A binder for this site on RimM, a ribosome maturation factor from Eubacteriales, had to cover hydrophobic side chains set among acidic residues and exposed backbone. Burying nonpolar surface is favorable, but any polar group buried with it needs a partner to replace the water it loses.

Target sequence: MQKQFLEAGKIVNTHGVTGDIKVQSWCDSPEVLTDFDTLYLSPSEPVQVKKAYVHKGCVIMHLDGVDTCEAAEALRNRILYLNREDIDLPEDLVFIQDMIGLTVYDERTESVIGTLKEVLTTNPAHDMYVIRREGASDALIPACDPFLVSVDLEAGRLTVRTIEGLIE

Starting nanobody: QVQLQESGGGLVQAGGSLRLSCAASGRISWINAVAWFRQTPGKEREFVAAIIWSDGSTLYADSVKGRLTISRGNAKNTVSLQMNVLKPDDTAVYYCAARLREYVGGFGYWGQGTQVTVSS

A model of the two together, with the target as the first chain:
Amino acid sequence: MQKQFLEAGKIVNTHGVTGDIKVQSWCDSPEVLTDFDTLYLSPSEPVQVKKAYVHKGCVIMHLDGVDTCEAAEALRNRILYLNREDIDLPEDLVFIQDMIGLTVYDERTESVIGTLKEVLTTNPAHDMYVIRREGASDALIPACDPFLVSVDLEAGRLTVRTIEGLIE
Amino acid sequence: QVQLQESGGGLVQAGGSLRLSCAASGRISWINAVAWFRQTPGKEREFVAAIIWSDGSTLYADSVKGRLTISRGNAKNTVSLQMNVLKPDDTAVYYCAARLREYVGGFGYWGQGTQVTVSS
């Protein structure tokens, strides 16, 4: 079962004197955090985001009700979460955070080859999967046809189809 | 949550030029890459070119061999495909597509397409 709440960032400092906070983003792009009106300090603790913007690689936020430097300081080291219900994904898209740690099964060898360690997103045409293998170096597999077969989050499995030499 | 609209298609004679535009709206801060694909009836959709939103890195299909250029457009949140020395084989519906940050699954958001017809 997927976690209902995703870790989105950590409050690392105060900013200014009116209660703004500095958030170190867990997302690849801190701009993603600026798109939400509501974030969470815990599953039962929603907070409204009055403003958010990127500054020097971090997100500066003003949370409703956090109007003094003292109130902001009390939040230091707290984790901010995203609620999955606030995210509307197309059918074919899966969060990278949900992909990390999936068991990787290779159709060609009919075996589990490892676990997904990282997704590299720097190639313009397709992503790259980095697979941690026991007793061997990491494998790199393009996240596109014909190498990507399926993602099954319920089963915790990423299915790929390698060719000889791709991961040897 | 990302919407894409293509424009600039039309009829052009062989050897001519055409500039396609793709306007993005919605959660544009989530865009990692924008690409152009094309499709003729009865064939699979073909990758043409892609650009990384943040740093402008590009990649082109071999079939377009320096005749097509993808770039960030002049208007805010747009991507352009400059098409030069057009051939009848370039006739297709051209689609703009976006790949988002934080997600895997390839290009998940698509425009409606714009027809390019190259006459001899």

Numbering runs sequentially along each chain, without an antibody scheme. All structures and binding changes were computed, not measured.

Initially, the binder's CDR1 met target E31, V32, D35 and F36, while CDR2 rested against target P124. CDR3 paired with the backbone of target V94 and I96, and its R99 reached the target's T121–D127 loop.

## Variant 1: R27N and R99H

Binder R27 only grazed the target, whereas R99 hydrogen-bonded to the backbone of target T121, N123 and P124 and formed a salt bridge with D127. Predicted affinity after these mutations was sharply reduced. No reliable pose emerged. Histidine probably lacked arginine's reach and charge, though R27N may have contributed.

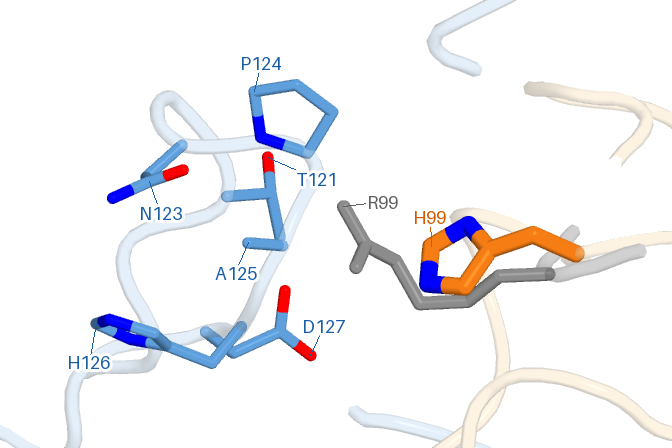
R99H beside target T121 and N123–D127, with the old side chain gray, the new one orange and target residues blue. The close-ups each come from a single predicted structure, whose polar contacts are dashed; the discussion ignores those that don't recur across predictions.

## Variant 2: T58I and Y103N

Binder T58 brushed target P124, and Y103 lay against target L89, L93, V94 and F95. The computed binding call was a loss. The complex could not be modelled confidently, but a small polar asparagine plausibly suited that hydrophobic patch poorly. Neither mutation was tested alone.

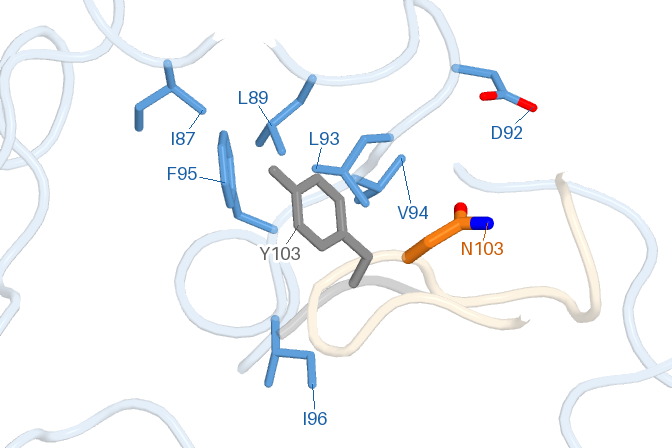
Y103N among target L89, L93, V94 and F95.

## Variant 3: E102F and G108A

Binder E102 hydrogen-bonded to the backbone of target D28 and S29, close to D28's negative charge, while G108 skimmed target L93. Upon mutation, the complex was predicted to form more readily, and both changes were kept. F102 contacted target C27, V32 and F95, retaining the backbone bond to I96, and A108 settled against target L93. Relief of charge repulsion and added nonpolar contact could each have helped.

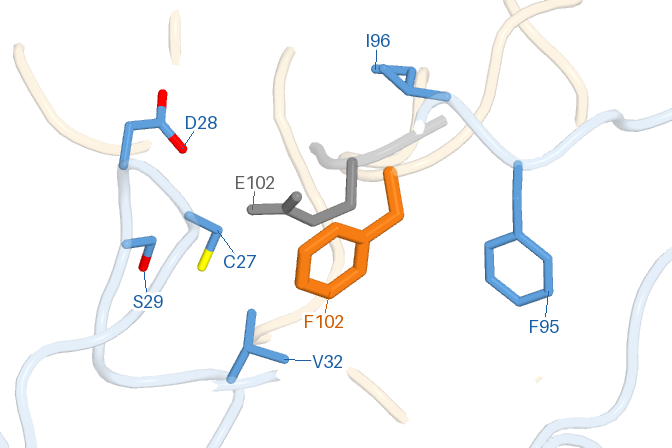
E102F with target C27, D28, V32 and F95.

## Variant 4: Y103F

Binder Y103 now touched target L89, L93 and F95. Predicted affinity after removing its hydroxyl improved, making this the best design so far. F103 kept those neighbors and added target V94, while binder R27 met target F36. The patch apparently preferred a wholly nonpolar ring.

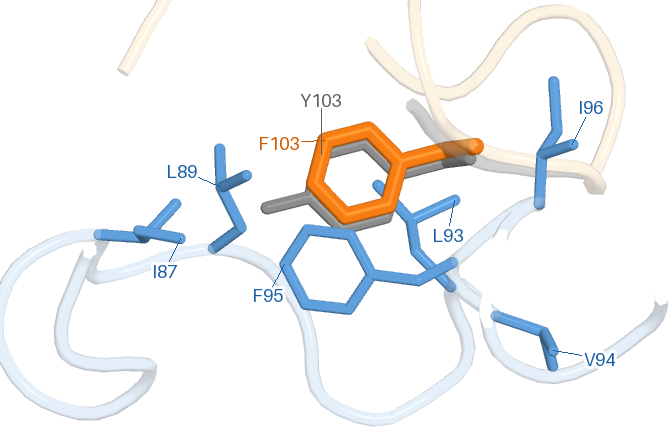
Y103F beside target L89, L93, V94 and F95.

## Variant 5: N32R and L100F

Binder N32 hydrogen-bonded to the backbone of target T121, and L100 touched target L89. The modelled result was a loss of binding strength. R32 gained a salt bridge with target D127, and F100 stayed on target L89. However, binder W30 and R99 lost their hydrogen bonds to target D35 and T121, respectively, suggesting that the larger residues disturbed their neighbors.

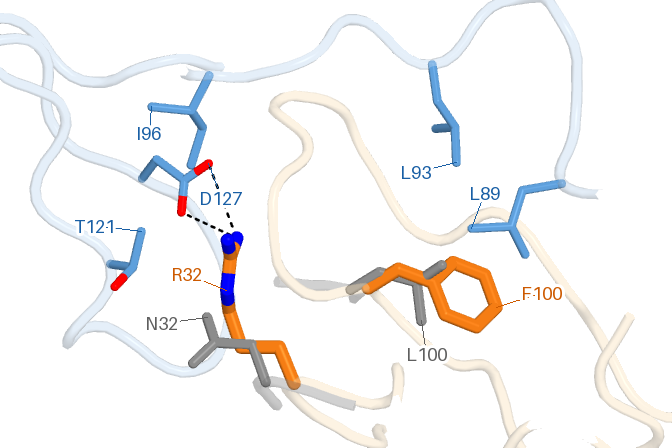
N32R and L100F with target L89, T121 and D127.

## Variant 6: I52N

Binder I52 rested against target T122 and P124. With asparagine there, the complex was expected to form less readily. N52 hydrogen-bonded to the backbone of target T122, but binder L59 left target P124 and binder R99 lost its bond to target T121. The new polar contact apparently did not repay the lost packing.

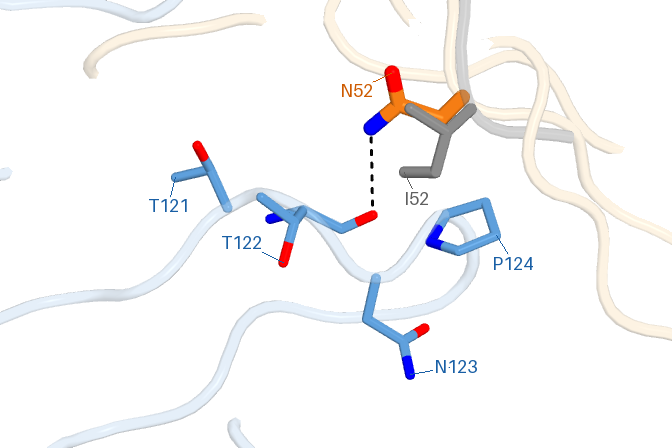
I52N beside target T121–P124.

## Variant 7: I52A and F103Y

Binder I52 covered target T122 and P124, and F103 occupied the patch around target L93. Predicted affinity after the pair fell steeply. Y103 kept the ring's contacts, but A52 scarcely reached target P124, and binder L59 lost it. Thinner packing on the proline probably compounded the cost of restoring the hydroxyl.

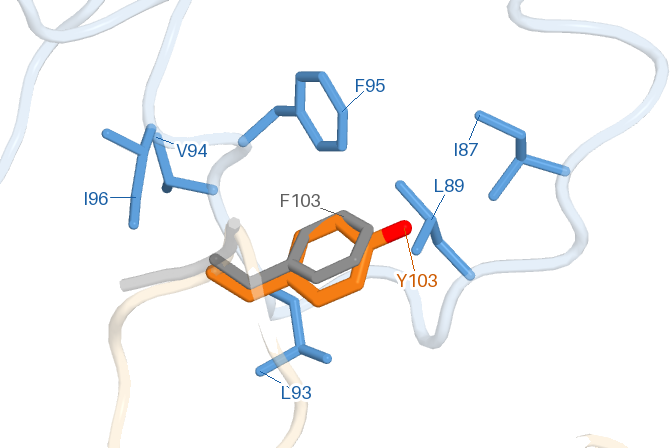
F103Y among target L89, L93, V94 and F95.

## Variant 8: S57G and F103Y

Binder S57 grazed target P124, while F103 contacted target L89, L93, V94 and F95. The computed call for binding was a loss. The contacts were unchanged and offered no explanation, although the result agreed with the earlier preference for phenylalanine.

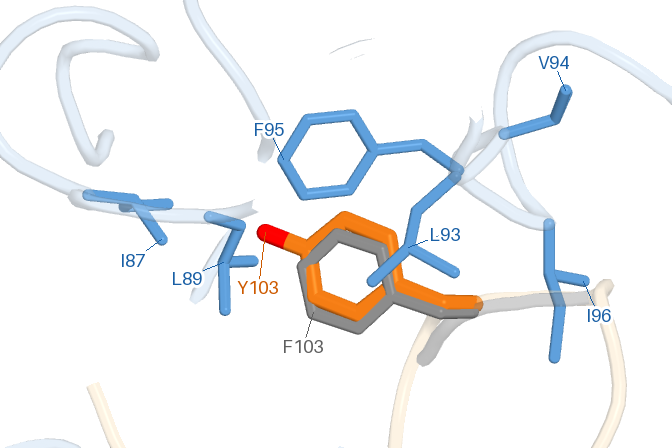
F103Y with target I87, L89 and L93–I96.

## Variant 9: F107Y

Binder F107 made only glancing contact with target P124 and A125. Upon adding the hydroxyl, the modelled complex formed less readily. Y107 hydrogen-bonded to the backbone of target P124, but binder R99 lost packing against target H126 and D127, as did binder I52 against target T122. The new bond may have unsettled the fit around this loop.

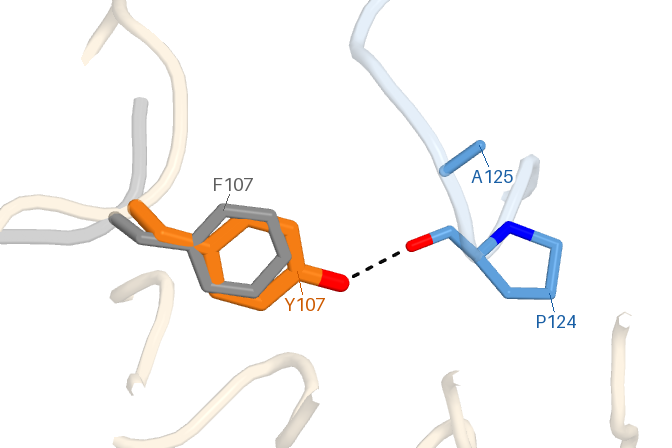
F107Y beside target P124 and A125.

## Variant 10: A50V and I51V

Binder A50 sat against target P124, which binder I51 hardly touched. Predicted affinity after these mutations was greatly reduced. The binder could not be placed with confidence, so crowding of the proline by V50 was only a plausible explanation.

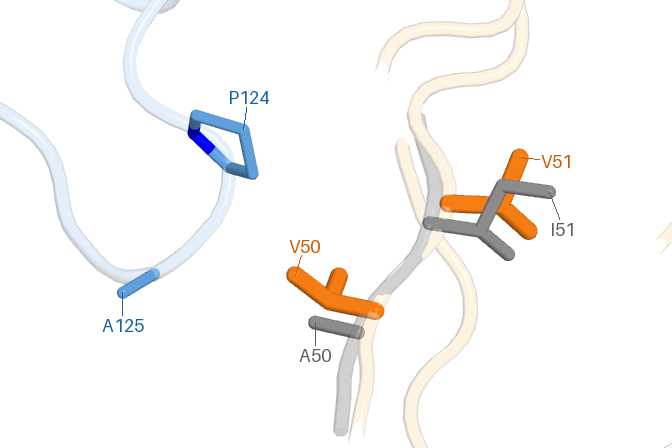
A50V and I51V near target P124 and A125.

## Variant 11: R27Y and F107L

Binder R27 contacted target F36 and hydrogen-bonded to the backbone of D86, while F107 skirted target P124 and A125. The predicted binding call was a large loss. With no dependable pose, the cost of losing arginine's contacts could not be separated from that of removing the CDR3 ring.

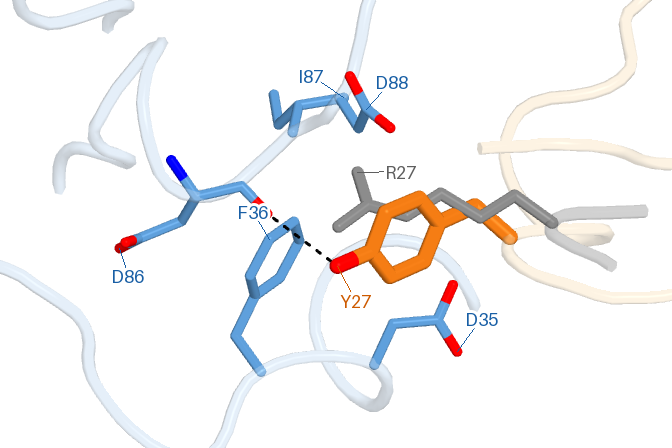
R27Y with target D35, F36 and D86.

## Variant 12: A50T and S57N

Binder A50 abutted target P124, and binder S57 lay at its edge. With both mutated, the complex was predicted to form far less readily. Each remained by the proline, but binder F47, I52 and R99 lost contacts with target A125, T122 and T121, respectively. Added bulk may have displaced the target loop.

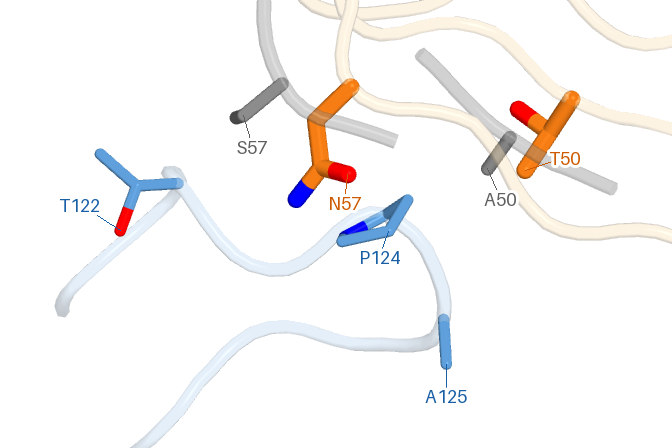
A50T and S57N beside target T122, P124 and A125.

## Variant 13: S57N

Binder S57, lightly touching target P124, was next mutated alone. Predicted affinity was essentially unchanged, and the mutation was not kept. N57 merely brushed target T122 and P124. This pointed to A50T as the main cause of the preceding loss, consistent with little room for a branched side chain there.

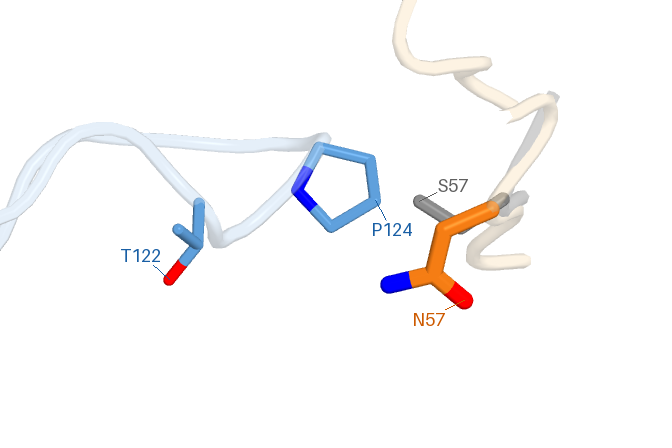
S57N near target T122 and P124.

## Variant 14: S54D and V104T

Binder S54 had no persistent target contact. V104 paired with the backbone of target V94 and nestled among I96, M99, V119 and Y129. The computed binding call was a gain, and both mutations were carried forward. D54 remained unengaged, while T104 kept most of valine's contacts and hydrogen-bonded to target D127 and Y129. Adding a well-partnered hydroxyl at similar size was the likelier cause, though it was not isolated.

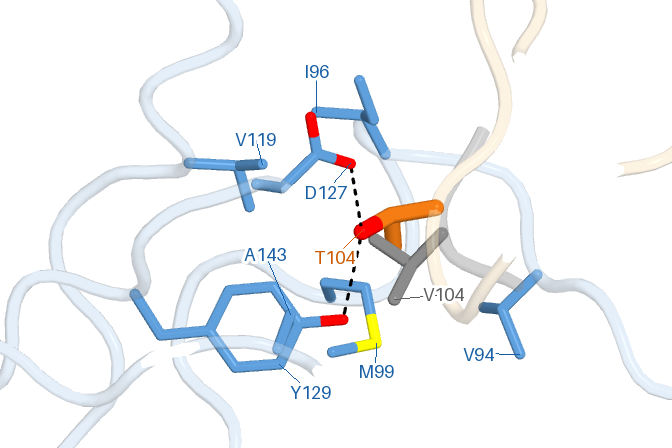
V104T among target V94, I96, M99, D127 and Y129.

## Variant 15: W30F and T104L

Binder W30 covered target V32, F36 and I87 and hydrogen-bonded to D35, while T104 bonded to target D127 and Y129. Upon these mutations, the complex was expected to form less readily. F30 kept the packing, and L104 exchanged target I96 for L148. Neither side chain could make the earlier hydrogen bonds, which probably explained the loss.

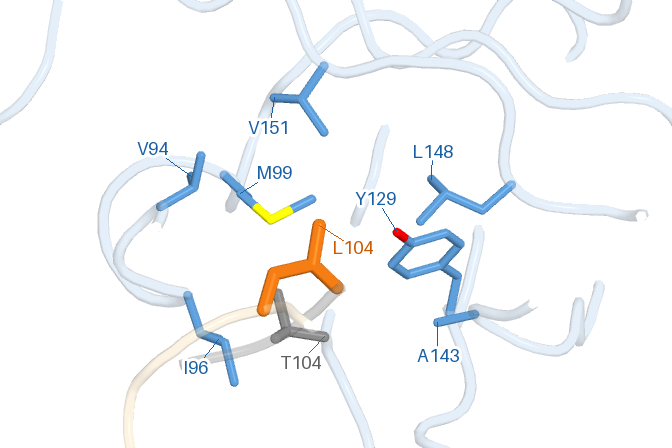
T104L with target I96, M99, Y129 and L148.

## Variant 16: D54A and F102I

Binder D54 had no lasting target partner, and F102 by now touched target V32 and L82. Predicted affinity after the pair improved, giving a new best design so far. A54 stayed unengaged, I102 contacted target V32 and F95 with the backbone bond to I96 intact, and binder R101 gained a salt bridge with target E31. Isoleucine may have fitted better, and shedding a negative charge may have helped against an acidic target.

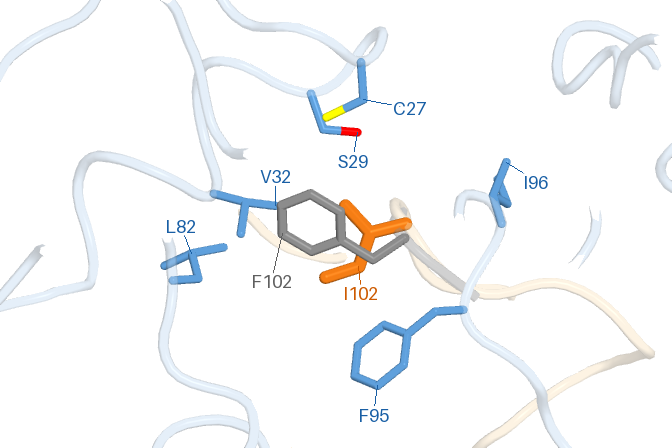
F102I beside target V32, L82, F95 and I96.

## Variant 17: T104W and G106F

Binder T104 hydrogen-bonded to target D127 and Y129, and G106 grazed target L93. The modelled verdict on binding was a large loss. F106 pressed against target L93, and W104 reached target L148, S150 and V151 but gave up threonine's side-chain bonds. Binder R101 also lost its salt bridge with target E31, suggesting that the bulky rings shifted CDR3.

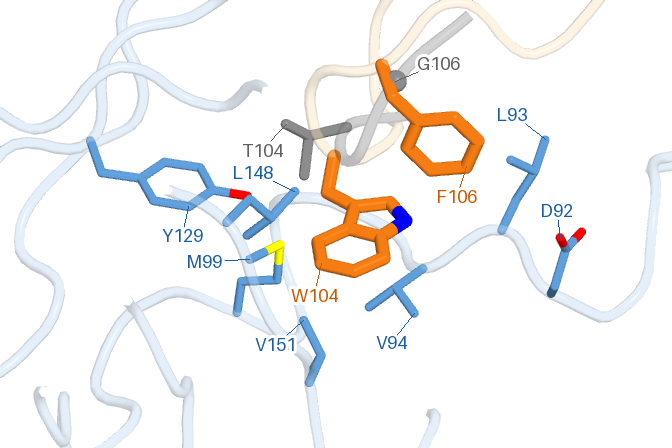
T104W and G106F with target L93, Y129, L148 and V151.

## The final design and what the predictions favored

Variant 16 was the best overall, with predicted binding far better than the starting nanobody's. It carried S54A, E102I, Y103F, V104T and G108A.

Final sequence: QVQLQESGGGLVQAGGSLRLSCAASGRISWINAVAWFRQTPGKEREFVAAIIWADGSTLYADSVKGRLTISRGNAKNTVSLQMNVLKPDDTAVYYCAARLRIFTGGFAYWGQGTQVTVSS

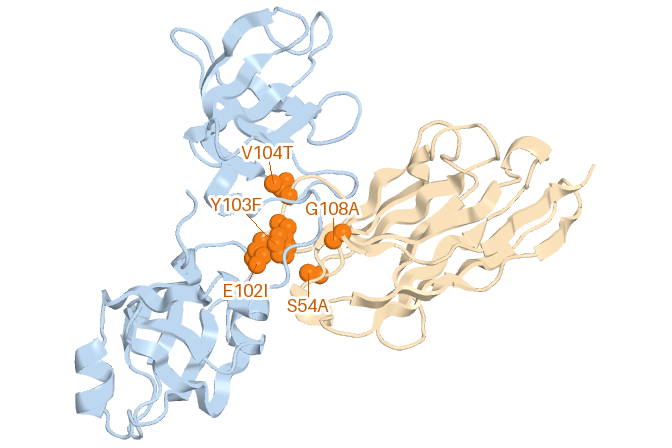
The final complex, with the target pale blue, the binder pale orange and side chains differing from the start as orange spheres.

The predictions favored a CDR3 paired with the backbone of target V94 and I96. Along it, they preferred a nonpolar residue at binder position 102, phenylalanine over tyrosine at 103, and a compact threonine at 104 able to bond with target D127 and Y129. Only the preference at 103 was established by a single mutation.

Around the target's P124 loop, they favored a small A50, a hydrophobic I52 and a long, positive R99 on the binder. In CDR1, binder W30 supplied both nonpolar cover and a hydrogen bond to target D35. They argued against branching at binder position 50, bulk at 104, and new polar contacts at 32, 52 or 107 that came at the expense of the existing hold on the loop.